# Nanobody design against a Poribacteria WGR domain-containing protein

Target, the WGR domain-containing protein from Poribacteria bacterium: MYTYEEIEFRIPVREGFYNYRQKVSPAYLVIDIDIPWASIVVHRKPGKPDDRWYVSEFSTGGSINIPKSTSRDEAVQHAVAKIRQLGREGYQKGLL

Starting nanobody, numbered sequentially along the chain, as is the target: EVQLVESGGGLVQAGGSLRLSCVASGITDPLLDMAWYRQPPGNERDWVATIVLRHPRYADSVKGRFTVSRDNAKNTLYLQMNSLEPEDTATYYCWDEKRQIWGQGTLVTVSS

A model of the two together, with the target as the first chain:
Amino acid sequence: MYTYEEIEFRIPVREGFYNYRQKVSPAYLVIDIDIPWASIVVHRKPGKPDDRWYVSEFSTGGSINIPKSTSRDEAVQHAVAKIRQLGREGYQKGLL
Amino acid sequence: EVQLVESGGGLVQAGGSLRLSCVASGITDPLLDMAWYRQPPGNERDWVATIVLRHPRYADSVKGRFTVSRDNAKNTLYLQMNSLEPEDTATYYCWDEKRQIWGQGTLVTVSS
């Protein structure tokens, strides 16, 4: 359904007083979403994996809240729906 | 502080070609998610093309005629515009998604 490219990707993580970026693996840039102002990465959580996929914004690593998703396509579908619901301004406000 | 400066605009006859450049200065991180927009006279700014890593996306009105590319060694984003039409007349802006900044724009005028 979607086209993916595996990439090296890091997301912001807060642990106590420390903020840093942690590698998530595997991570895939989603090539062919039909939202020109959004770029997203579907990935596993940092650290110990579960059976769940997560979606983050490419440029910032900011998370996109989605229902539990056990396939990449399902996670991306939920993320796209959420991004369209928020619109460009809502999406960017949530990232900042 | 990062700044984006567009260049390469000018007057060209319909059917002609232009190559726009957007040079980023003050860069400490790679330019990975960049876009071109254009603002026709008296109109709103419209999306033209985006490049994320090596993956371009284009507005339907420019597909097959415009090509976006990036030269990381020069911190420069390009827009190759071929088969230009009068409707392509606009001020062209580059956009850095991560930093949320615009360039100053470069004017392209396409005459019949």

All structures and outcomes here are computed, and no affinity has been measured.

## 1. L32V/R57Y

This variant shortens Leu32 in CDR1 and replaces the charged Arg57 in CDR2 with an aromatic ring. The starting design has no reliable placement on the target, so neither residue has known partners. Predicted binding is weaker. The variant's placement is also uncertain, and neither edit can be singled out.

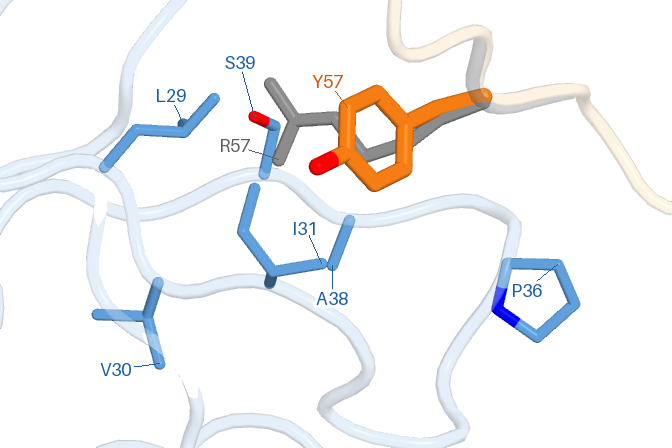
R57Y near target Leu29, Ile31, Pro36 and Ser39, with the old side chain gray, the new one orange and target residues blue. Only one of the repeated predictions is pictured each time, with dashes for its possible hydrogen bonds; some don't hold up in repeat predictions, and the text doesn't count them.

## 2. V52F/Q100Y

Aromatic rings replace Val52 in CDR2 and Gln100 in CDR3, both without assignable contacts. The pair ranks worse than the start, and no dependable pose emerges to explain why.

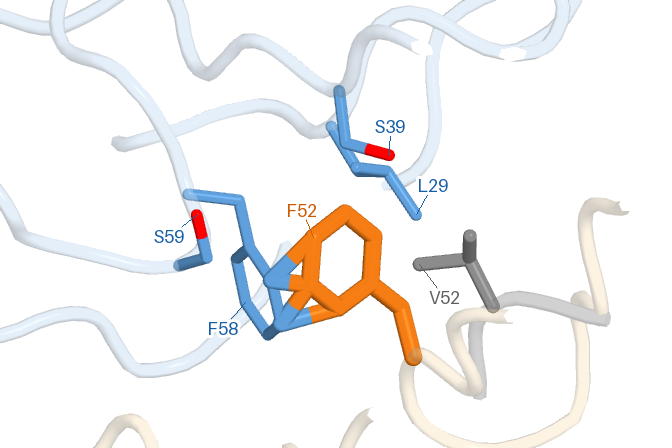
V52F with target Leu29, Ser39, Phe58 and Ser59.

## 3. L53V

Leu53 in CDR2, whose partners are unknown, becomes a shorter, beta-branched valine. Predicted affinity falls. Valine offers less hydrophobic reach, but the model is too uncertain to confirm that as the cause.

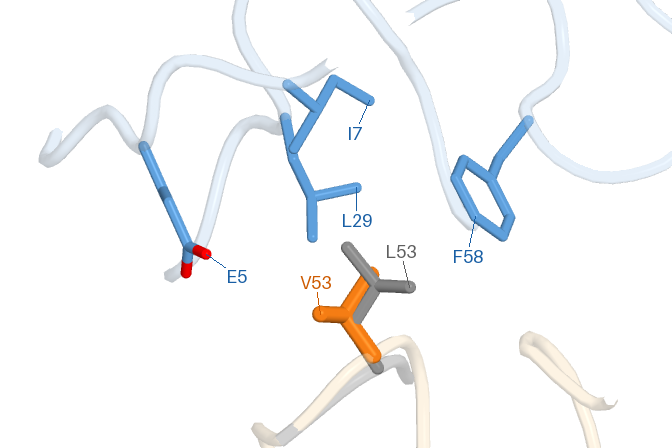
L53V with target Glu5, Ile7, Leu29 and Phe58.

## 4. R54I/R57V

Hydrophobic side chains replace two CDR2 arginines, neither with established contacts. The predicted effect is negative. Both edits remove charge and hydrogen-bond donors, but their contributions cannot be separated, and the binding geometry remains unresolved.

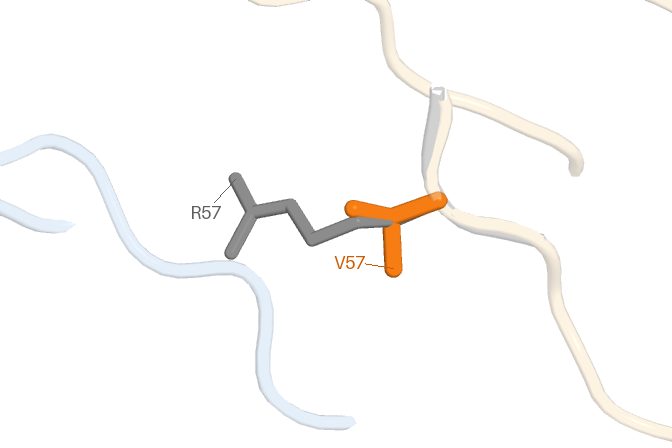
R57V, with no target residue near enough to be drawn.

## 5. V52Y

Val52, still without known partners, takes a large ring with a polar hydroxyl. The variant ranks worse and yields no trustworthy contacts to interpret.

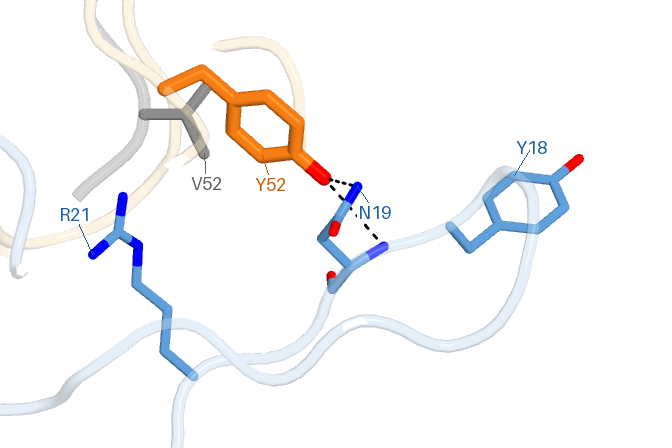
V52Y with target Tyr18, Asn19 and Arg21.

## 6. V52F

The phenylalanine edit at Val52 now comes alone, on the same uncertainly placed starting design. Predicted binding is weaker, again without a settled pose. Both aromatics fare poorly here, which points to ring bulk more than to the hydroxyl.

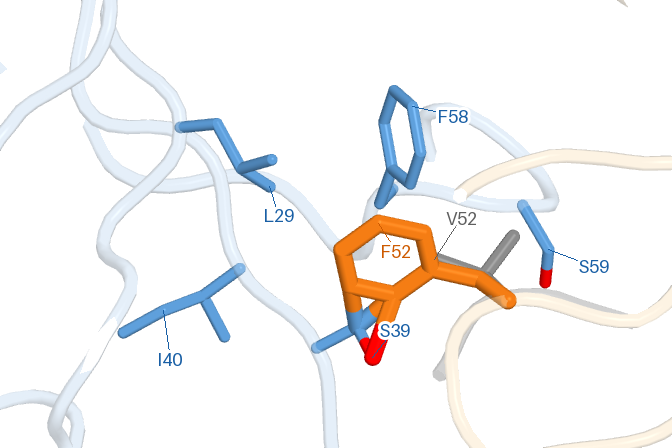
V52F with target Leu29, Ser39, Ile40 and Phe58.

## 7. H55Y/P56L

His55 and Pro56, CDR2 neighbours with no assignable contacts, become tyrosine and leucine. Predicted affinity rises, and this variant becomes the working design.

The nanobody now has a credible pose. Its Tyr55 hydrogen-bonds to target Glu5 and lies against Glu5, Leu29 and Ile31, a mixed patch that suits a nonpolar ring with a polar tip. Leu56 makes no consistent target contact, although removing proline may free the loop's backbone. The gain belongs to the pair, since neither edit is tested alone.

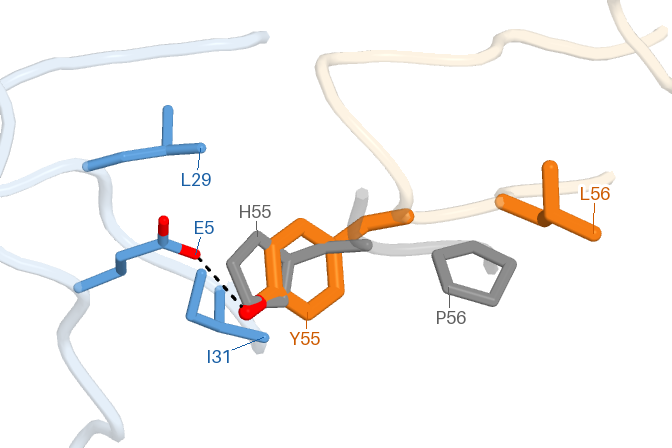
H55Y/P56L with target Glu5, Leu29 and Ile31.

## 8. E97Q

Glu97 in CDR3 rests against target Glu57 and Ser59, bringing two negative charges close together. The edit swaps its carboxylate for a neutral amide. Predicted binding is much stronger, and Gln97 joins the working design.

Glutamine touches the same target residues, so the likely benefit is relief of repulsion with little change in shape. Elsewhere, binder Gln100 gains a hydrogen bond to the backbone of target Gln92 and leaves Leu95, while binder Asp33 loses its packing against Ser59.

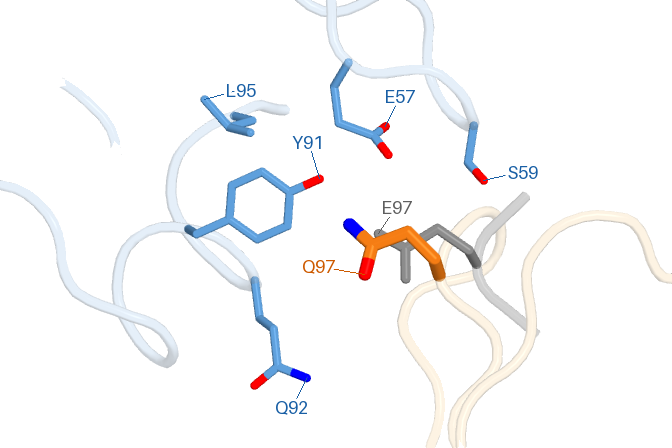
E97Q with target Glu57, Ser59, Tyr91 and Gln92.

## 9. Y55R

Arginine replaces Tyr55, which hydrogen-bonds to target Glu5 and covers Leu29 and Ile31. This variant ranks far worse than the working design.

Arg55 forms a salt bridge with Glu5 and still touches Ile31, but gives up Leu29. Binder Leu53 also loses Leu29, and binder Arg57 loses its hydrogen bond to the backbone of target Val30. Added packing by binder Asp33 on Ser59 and Val52 on Ser39 does not compensate. The ring's fit on the hydrophobic patch probably matters more than a charge pair.

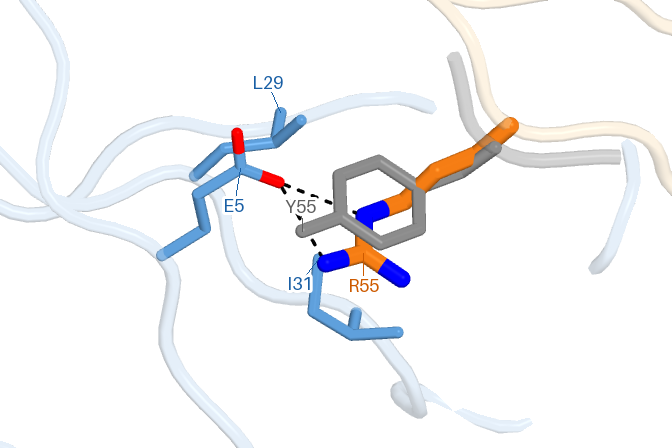
Y55R with target Glu5, Leu29 and Ile31.

## 10. Q97R

Gln97, lying against target Glu57 and Ser59, becomes a longer, positively charged arginine. Predicted affinity falls sharply, and the pose is no longer reliable.

Opposite charge alone is evidently not enough. Since glutamine outranks both glutamate and arginine, the site seems to prefer a neutral side chain of moderate size. Arginine may simply be too long.

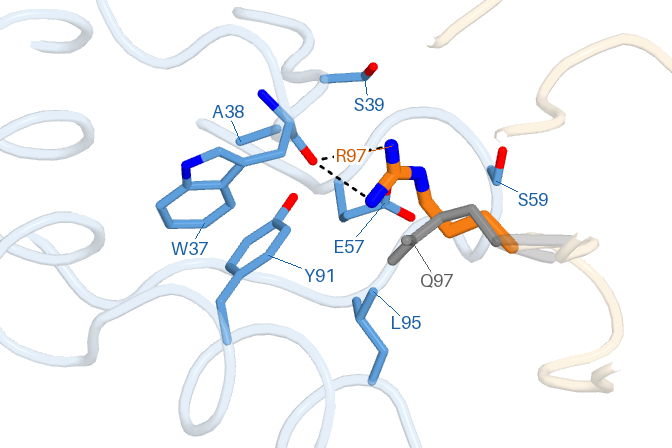
Q97R with target Trp37, Glu57, Ser59 and Tyr91.

## 11. V52Y

The tyrosine edit returns in the working design, where Val52 nestles against target Leu29 and Phe58. The predicted effect is strongly negative, and the model cannot place the variant with confidence. A ring probably crowds this hydrophobic spot, consistent with the earlier aromatic edits.

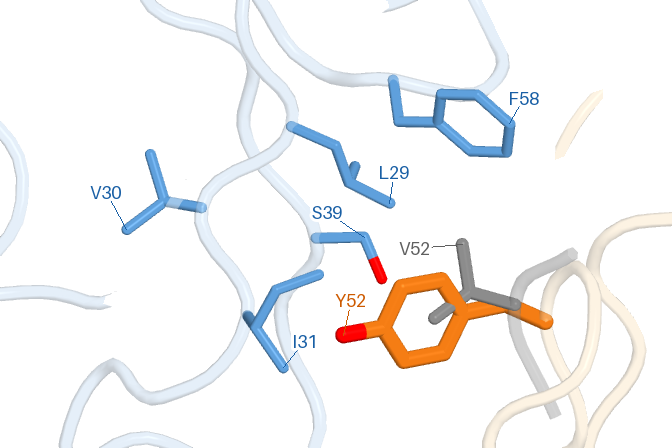
V52Y with target Leu29, Ile31, Ser39 and Phe58.

## 12. D33E

Asp33 in CDR1 hydrogen-bonds to target Ser59, touches Phe58 and sits near the like-charged Glu57. The edit lengthens it by a methylene. Predicted binding is essentially unchanged, so the working design keeps aspartate.

Glu33 retains those interactions and adds a hydrogen bond to target Ser39. Binder Leu32 gains contact with Phe58, while Leu53 loses Leu29. These changes may cancel, and the charge near Glu57 remains.

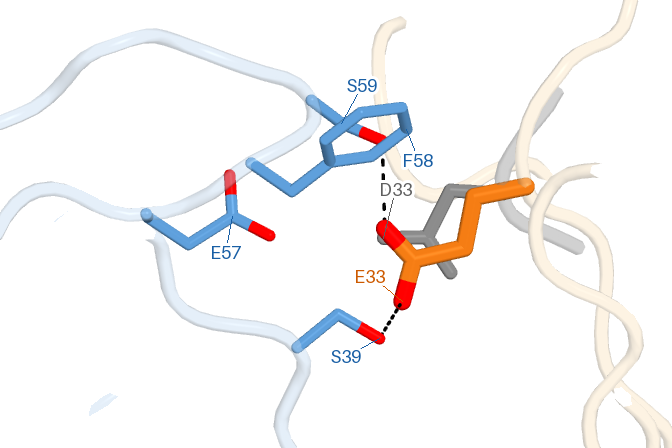
D33E with target Ser39, Glu57, Phe58 and Ser59.

## 13. W95N/K98S

Small polar residues replace two large ones in CDR3: Trp95, which leans on target Gln92, and Lys98, which touches Ser59. Predicted binding is far weaker, with no dependable pose. Lost packing surface is a plausible cause, though either edit or both could be responsible.

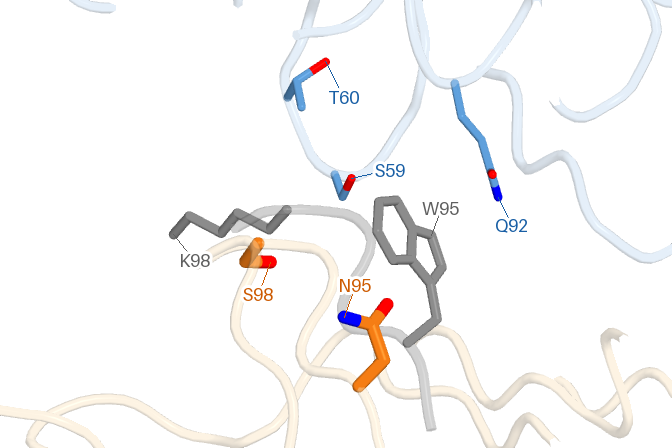
W95N/K98S with target Ser59, Thr60 and Gln92.

## 14. V52A

Val52, the binder's contact with both target Leu29 and Phe58, shrinks to alanine. The variant ranks far worse, and its placement becomes uncertain. Alanine probably underfills the space that the aromatics overfill, suggesting a narrow size preference.

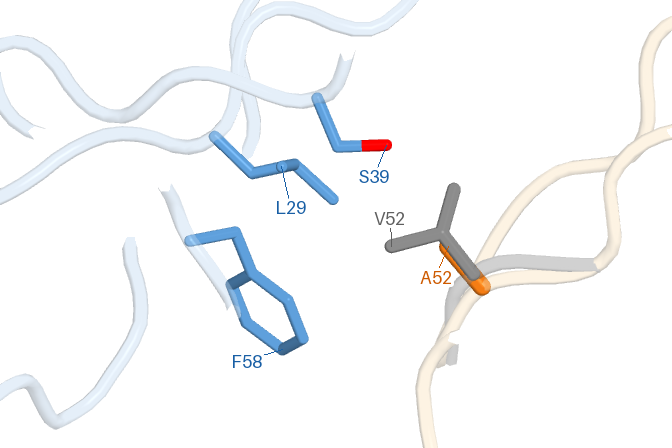
V52A with target Leu29, Ser39 and Phe58.

## 15. Q100R

Gln100 in CDR3 hydrogen-bonds to the backbone of target Gln92 and touches Leu96. It becomes arginine. Predicted affinity rises, and the edit is carried forward.

Arg100 keeps the backbone bond and lies against target Lys93 instead of Leu96. Binder Leu32 gains contact with Phe58, and Gln97 with Tyr91. Lys93 is also positive, so charge pairing with it cannot explain the gain. A long hydrogen-bond donor may suit this helix end and help seat the neighbouring loops.

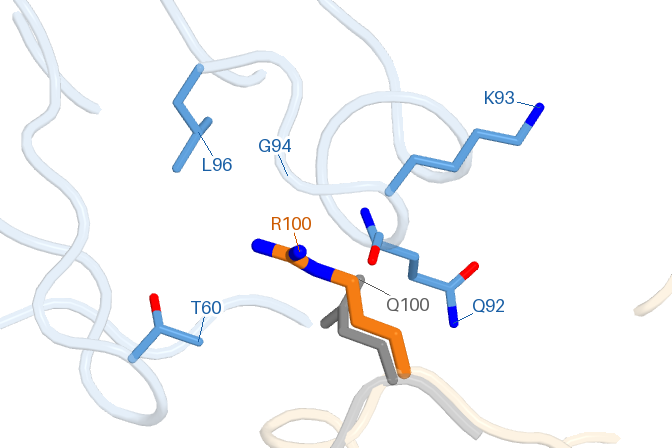
Q100R with target Gln92, Lys93, Gly94 and Leu96.

## 16. R54K

Arg54 in CDR2 forms a salt bridge with target Glu5. Lysine keeps the charge on a shorter side chain. The variant ranks about the same, and the working design retains arginine. Lys54 only grazes Glu5, suggesting that the salt bridge itself contributes little.

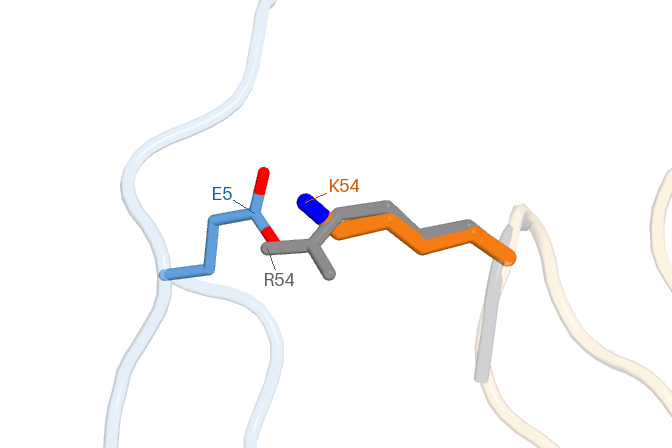
R54K with target Glu5.

## What the predictions favor

The best design carries H55Y/P56L/E97Q/Q100R. It ranks far better than the start and has a confidently modelled interface.

Final sequence: EVQLVESGGGLVQAGGSLRLSCVASGITDPLLDMAWYRQPPGNERDWVATIVLRYLRYADSVKGRFTVSRDNAKNTLYLQMNSLEPEDTATYYCWDQKRRIWGQGTLVTVSS

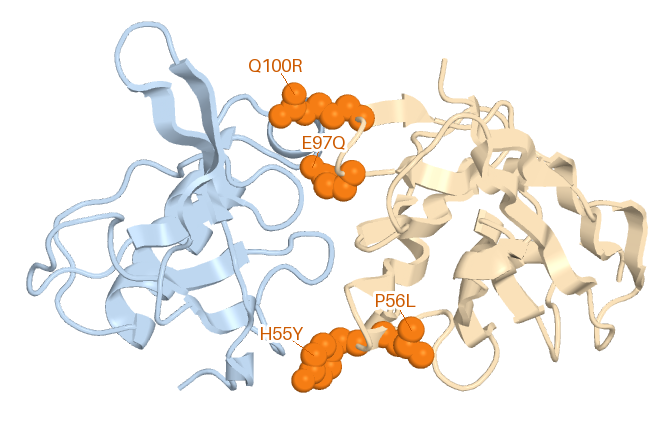
The final complex, with the target pale blue, the binder pale orange and side chains that differ from the start as orange spheres.

Against target Leu29, Ile31 and Phe58, the predictions favor closely fitted hydrophobic side chains in CDR2: valine at 52, leucine at 53 and tyrosine at 55, whose hydroxyl also reaches Glu5. Binder Arg57 hydrogen-bonds to target Ser39 and the backbone of Val30, Ile31, Pro36 and Ala38, though it is never edited alone.

Near target Glu57 and Ser59, they favor neutral glutamine at binder position 97. At the target's Gln92 and Lys93, they favor arginine at binder position 100, with Trp95 and Lys98 retained nearby. Binder framework residues Tyr37, Arg45 and Trp102 meet the helix bearing Arg88 and Gln92, and Trp47 rests on target Pro36 and Trp37, but none of these is varied.

Binder position 33 tolerates either acid, and 54 either arginine or lysine. The predictions argue against rings or alanine at 52, glutamate or arginine at 97, shrinking 95 and 98 together, and trading the packing of Tyr55 for a salt bridge.